# A nanobody meets ribosomal protein uS8

Our target is the small ribosomal subunit protein uS8, from Bilateria: MVRMNVLADALKCPARPCSKVIVRFLTVMMKHGYIGEFEIIDDHRAGKIVVNLNGRLNKCGVISPRFDVQLKDLEKWQSNLLPSRQFGFIVLTTSAGIMDHEEARRKHTGGKILGFFF

Our starting binder is a nanobody: QVQLQESGGGLVQAGGSLRLSCAASERTSSLSIMGWFRQAPGREREFLAQIFISDGTTYYAESVKDRTTISRDNAKNTVYLEMNNLNADDTGIYFCAAWKRDDDESGKFKAYWGQGTQVTVSS

Computed backbone of the complex, before any changes:
Amino acid sequence: MVRMNVLADALKCPARPCSKVIVRFLTVMMKHGYIGEFEIIDDHRAGKIVVNLNGRLNKCGVISPRFDVQLKDLEKWQSNLLPSRQFGFIVLTTSAGIMDHEEARRKHTGGKILGFFF
Amino acid sequence: QVQLQESGGGLVQAGGSLRLSCAASERTSSLSIMGWFRQAPGREREFLAQIFISDGTTYYAESVKDRTTISRDNAKNTVYLEMNNLNADDTGIYFCAAWKRDDDESGKFKAYWGQGTQVTVSS
């Protein structure tokens, strides 16, 4: 079992509902196969999240400040955050929810930068 | 390590304008993006404007785009925020922020914040 505190700290958001943001972020990562399944465990405090790591995840992070991401500028964001254009994902907070940059492009929506993984 | 210093805050009358400056401790050309945020009492920090340093591309929050301008002066390592037609809702602490690409293997950037400058809009 991988220590959840290290991953949660890397994904920690400055906003109060960090567990909700973290869960949505983890869902995007799992959807792309960068992590296995995860589970939320009630420990009578803030709760714990157990994540099954499958060896594909190299790095992730939730970032501040949350600058706006316009789709026309996506290549600039990819060059700043990702090792290459075809490796890794940028995660956005949009009016339609938290999603990766490929889904945001398909839905023709911009948003605020939330984080990345690769 | 980049240090950011805001200036130009203070008391402004409603309907007036503000011009804030953010001086960087190193050349702005070494940064990728700079921007301005604000925080009203009891609220979370709110994005206002950003500028890509390399090509000057700007973006503004919808709520302020019609009265706000972000600009840069690379010779002075400074980014500016001008905002017109101020009202009481513009009262808060205004922060400058920047990203610099981290040289480590992760390809990650580093984020820097200024200490903030208080702007108070009186009626």

The site we will explore on the target combines helical residues such as Lys76, Trp77 and Asn80, strand residues such as Ile63, Phe116 and Phe118, and loops that include Ser64 through Asp68. Numbering runs sequentially along each chain, without any antibody scheme.

All structures and binding changes here come from computation, with nothing measured at the bench. Each variant is built on the best design so far, which we call the template, and compared with it.

## CDR3 and CDR2

We begin with p.Trp99Leu, in the binder's CDR3. The starting design has no reliable pose, so we cannot say what the tryptophan touches. What happens to predicted binding is that it goes up sharply. The complex now settles, with Leu99 against target residues Ile63, Pro65, Phe67 and Trp77. That is a hydrophobic patch, and a compact, branched side chain probably fits it better than a broad indole. This variant becomes the template.

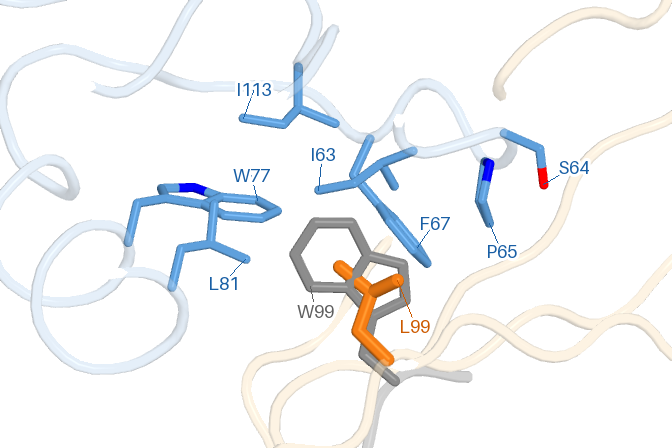
The p.Trp99Leu mutation, with the old side chain in gray, the new one in orange, and target residues including Ile63, Pro65, Phe67 and Trp77 in blue. These views use one predicted model apiece and draw its polar contacts as dashes; the text follows the consensus of the predictions, so the two can differ.

At the same position, p.Leu99Lys replaces the leucine resting on those four target residues. Carrying it, the binder is expected to attach much less firmly. No dependable pose remains. The likely reason is the cost of burying a charge among nonpolar groups. We keep the leucine.

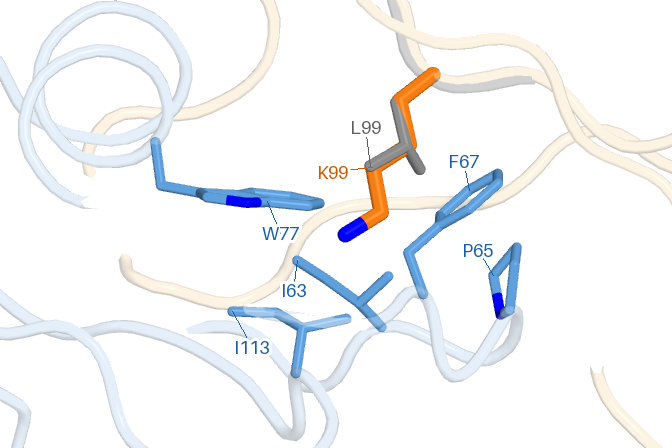
The p.Leu99Lys variant laid onto the template's pose, near target Ile63, Pro65, Phe67 and Trp77.

In CDR2, p.Asp55Thr changes an aspartate that forms a salt bridge with target Lys76. In terms of modelled binding, this is a large step backward, and the binder's placement becomes uncertain. Threonine is short and neutral, so it may offer the lysine too little in exchange, although one substitution cannot show that a charge is required. Asp55 stays.

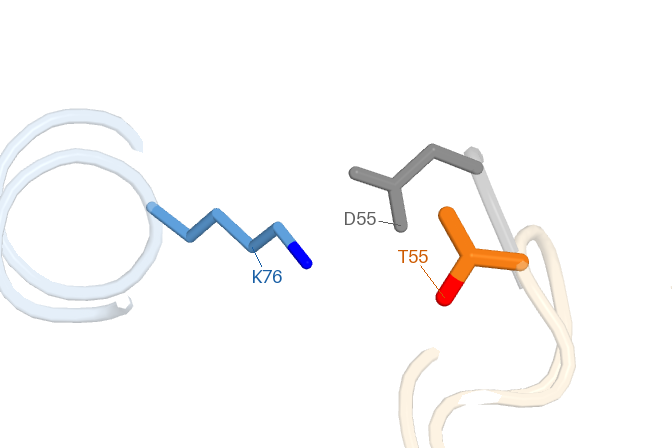
The p.Asp55Thr mutation beside target Lys76.

Back in CDR3, we take p.Ala97Ile together with p.Gly107Ser. The alanine sits against target Pro65, while the glycine grazes target Lys59, Leu81, Phe116 and Phe118. Relative to the template, the pair makes the predicted interaction far weaker, leaving no convincing pose. Isoleucine might crowd the proline, but this variant cannot separate the two mutations. Neither is kept.

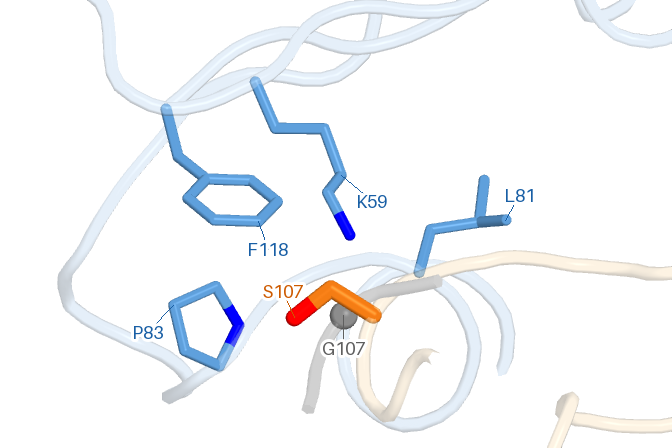
The p.Gly107Ser mutation, with target Lys59, Leu81, Pro83 and Phe118.

## The helical face and the patch beside it

Now consider p.Ser32Phe in CDR1, where the serine only brushes target Asn80. What happens to computed binding is that it rises. The phenyl ring lies against target Lys76, Trp77 and Asn80, plausibly covering helical surface that serine is too small to reach. Phe32 joins Leu99 in the template.

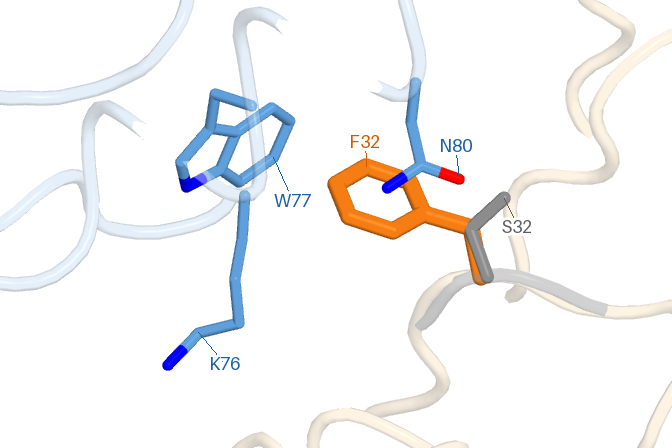
The p.Ser32Phe mutation, with target Lys76, Trp77 and Asn80.

The next variant combines p.Ala97Ser and p.Arg101Gln, at CDR3 residues that lean on target Pro65 and Asn80, respectively. Carrying both, the binder is predicted to attach about as firmly as before. Ser97 still meets the proline, Gln101 makes only glancing contact with the asparagine, and binder Phe109 loses target Phe116. Apparently another small residue fits at 97, and the arginine is dispensable in this combination. The template is unchanged.

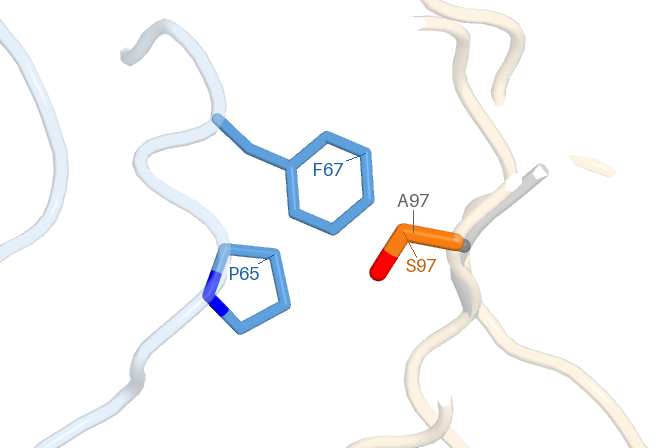
The p.Ala97Ser mutation near target Pro65 and Phe67.

Then come p.Phe32Tyr and p.Leu99Phe together. The template's Phe32 contacts target Lys76, Trp77 and Asn80, and its Leu99 occupies the hydrophobic patch. In terms of predicted binding, this is a step backward. Tyr32 retains Trp77 and Asn80 but loses Lys76. Phe99 keeps the leucine's partners and adds target Ser64 and Ile113, while binder Ala111 comes off target Pro65. The larger ring may displace its neighbours, though the new hydroxyl at 32 could also be responsible. Notice that a side chain can touch more of the target while the design fares worse. We keep neither mutation.

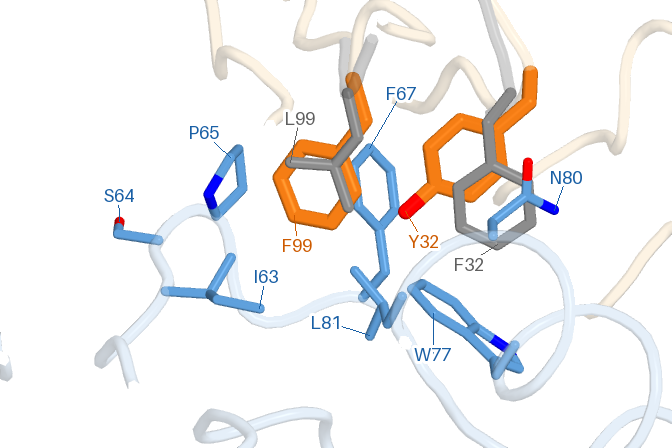
The p.Leu99Phe and p.Phe32Tyr mutations, with target residues including Ile63, Pro65, Phe67, Trp77 and Asn80.

## Around the rim

Here p.Asp55Tyr is paired with p.Lys108Phe. The aspartate has its salt bridge to target Lys76, and the CDR3 lysine lies against target Lys59. Relative to the template, the modelled interaction is neither appreciably stronger nor weaker. Tyr55 now rests on Lys76, and Phe108 meets target Phe116. Binder Tyr59 gains a hydrogen bond to target Gln70, while binder Phe109 trades target Ile63 and Phe116 for Asn80. So the salt bridge can be given up in this setting, perhaps because the new contacts compensate. The template stands.

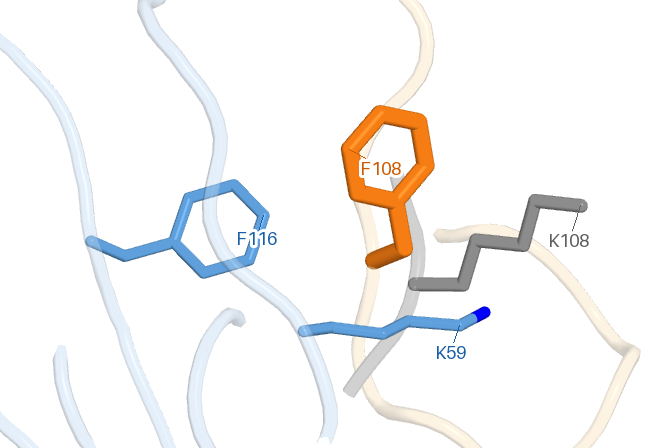
The p.Lys108Phe mutation, with target Lys59 and Phe116.

With p.Thr28Ile we change a CDR1 residue that has no consistent contact with the target. What happens to predicted binding is that it essentially stays put. The isoleucine finds no steady partner either, which probably explains the indifference, although binder Phe47 picks up target Lys112 elsewhere. We retain the threonine.

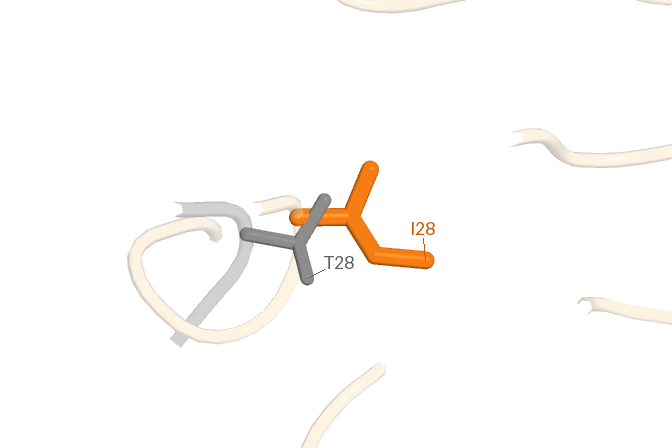
The p.Thr28Ile mutation, with no target residue close enough to be drawn.

Now take p.Asp55Phe with p.Ala111Leu. The first replaces the partner of target Lys76, and the second a CDR3 alanine lying on target Pro65. Carrying these, the binder is expected to hold on far less firmly, and it has no trustworthy pose. Phenylalanine lacks both aspartate's charge and tyrosine's hydroxyl, while leucine may be the wrong shape beside the proline. We cannot tell which matters, and both are dropped.

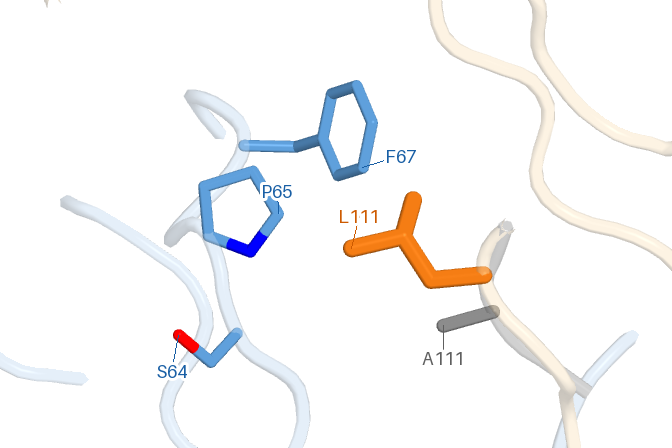
The p.Ala111Leu mutation, with target Ser64, Pro65 and Phe67.

Another pair is p.Tyr59Trp and p.Ala111Ser. The CDR2 tyrosine contacts target Asp68 and Gln70, and the alanine, again, target Pro65. In terms of computed binding, this is neither a real gain nor a loss. Trp59 keeps both partners, hydrogen-bonds to Asp68 and reaches target Lys72, while Ser111 stays on the proline. The contacts do not explain why these additions bring no benefit. The template remains as it is.

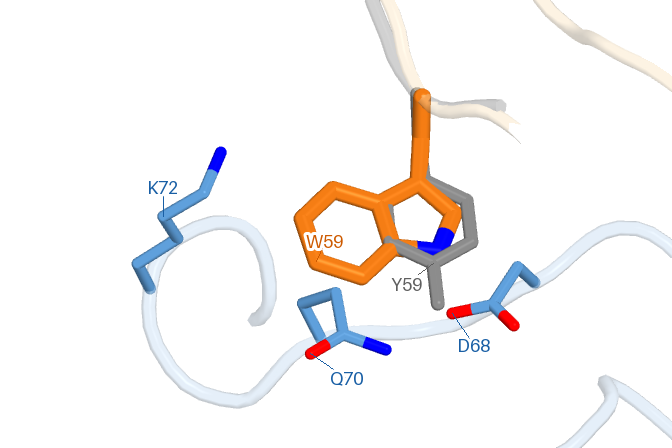
The p.Tyr59Trp mutation, with target Asp68, Gln70 and Lys72.

## Along CDR3 and at the end of CDR1

The mutation p.Arg101Lys exchanges one positive residue for another where the binder leans on target Asn80. Relative to the template, it leaves the predicted interaction about equally strong. Lysine only skims the asparagine, as glutamine does, which suggests that close contact from this side chain contributes little. Arg101 is retained.

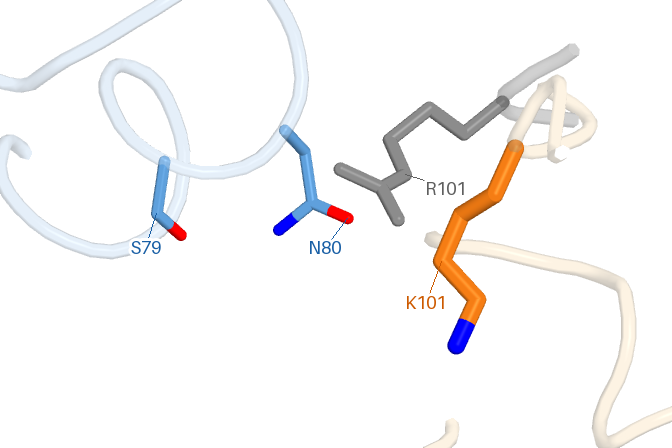
The p.Arg101Lys mutation beside target Ser79 and Asn80.

Next is p.Gly107Leu. In the current template, this glycine lightly touches target Leu81, Leu82, Pro83, Phe116 and Phe118. What happens to modelled binding is that it holds roughly level. The leucine merely grazes target Lys59, so the loop seems to adjust without bringing it onto those hydrophobic residues. That tolerance casts some suspicion on Ile97 in the earlier pairing with Ser107, although the templates differ. We keep the glycine.

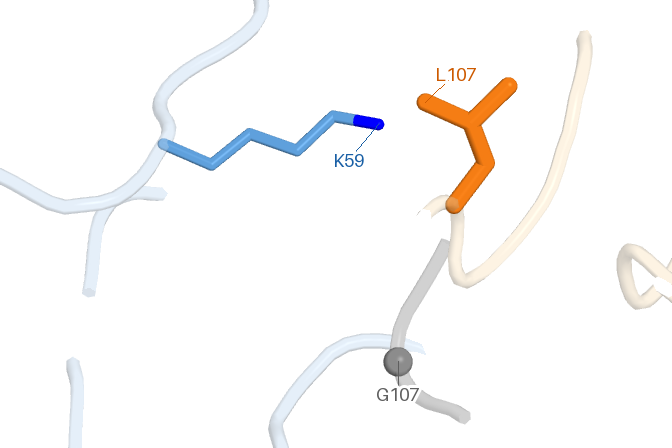
The p.Gly107Leu mutation near target Lys59, with the template laid onto the variant's pose.

Compare p.Gly35Phe, at the end of CDR1, where the glycine just reaches target Phe67. Carrying this mutation, the binder is predicted to attach much less firmly, and no reliable pose emerges. The likely explanation is that Gly35 leaves room for the target's ring, and a second ring competes for that space. Gly35 stays.

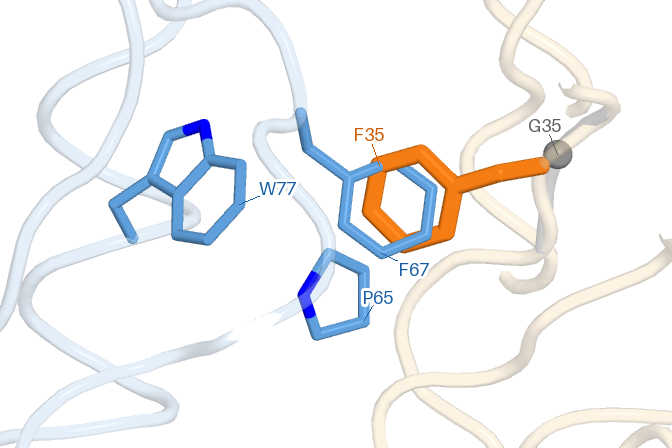
The p.Gly35Phe variant laid onto the template's pose, with target Pro65, Phe67 and Trp77.

In CDR3, p.Asp102Leu comes with p.Ala111His. The aspartate has no lasting target contact, and the alanine rests on target Pro65. In terms of predicted binding, this is an improvement. Leu102 nestles against target Leu81, Leu82, Pro83 and Phe118, and its backbone hydrogen-bonds to that of target Asn80. His111 contacts target Ile63, Ser64 and Pro65, with hydrogen bonds to Ser64, including its backbone. Meanwhile, binder Phe32 exchanges target Lys76 for Leu81. Both mutations make chemical sense, one covering nonpolar surface and the other supplying polar partners, but we cannot divide the credit. Both enter the template.

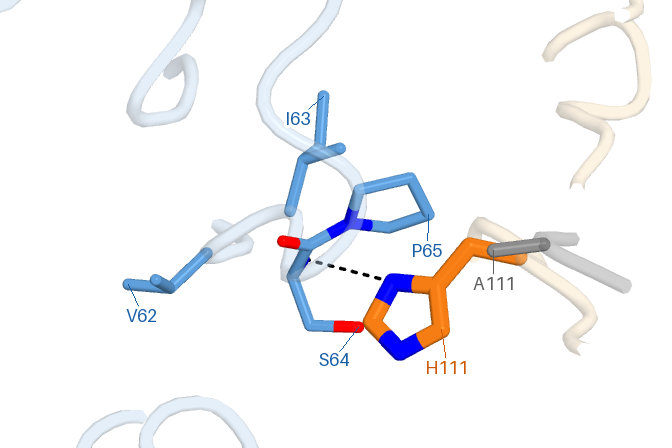
The p.Ala111His mutation, with target Val62, Ile63, Ser64 and Pro65.

## The whole interface

Our best design overall carries p.Ser32Phe, p.Trp99Leu, p.Asp102Leu and p.Ala111His: QVQLQESGGGLVQAGGSLRLSCAASERTSSLFIMGWFRQAPGREREFLAQIFISDGTTYYAESVKDRTTISRDNAKNTVYLEMNNLNADDTGIYFCAALKRLDDESGKFKHYWGQGTQVTVSS

It has a confidently modelled interface and is predicted to bind far better than the starting nanobody.

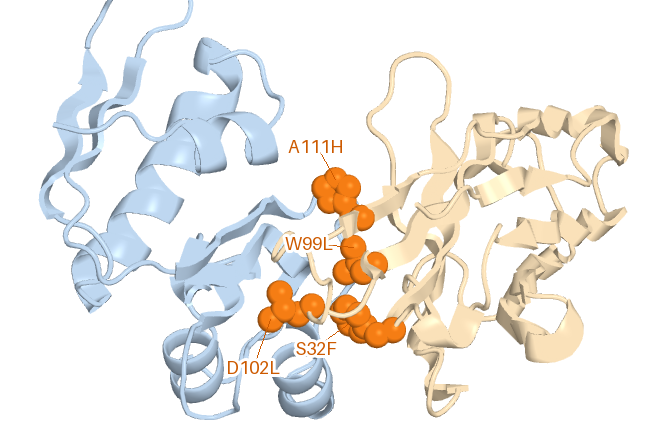
The final complex, with the target in pale blue, the binder in pale orange, and side chains that differ from the start as orange spheres.

So what does this target want? The predictions favor a hydrophobic centre, with binder Leu99 on target Ile63, Pro65, Phe67 and Trp77, and the aromatic Phe32 against the neighbouring helix. They also favor, as a pair, a nonpolar Leu102 on target Leu81, Leu82, Pro83 and Phe118, and a hydrogen-bonding His111 at target Ser64.

Around these sit binder residues we have not varied: Ile33, Phe37, Phe47 and Gln50 surround target Phe67, Phe52 lies along the helix, and Trp113 meets target Ser64 and Pro65. Binder Asp55 remains the safest partner for target Lys76, though tyrosine is tolerated alongside Phe108. Binder positions 28, 59, 101 and 107 accept some changes without predicted gain.

On the binder, the predictions argue against lysine or tryptophan at 99, threonine at 55 and a bulky ring at 35. More tentatively, since the evidence comes from paired mutations, they favor keeping 97 small and avoiding the combinations of Tyr32 with Phe99 and Phe55 with Leu111.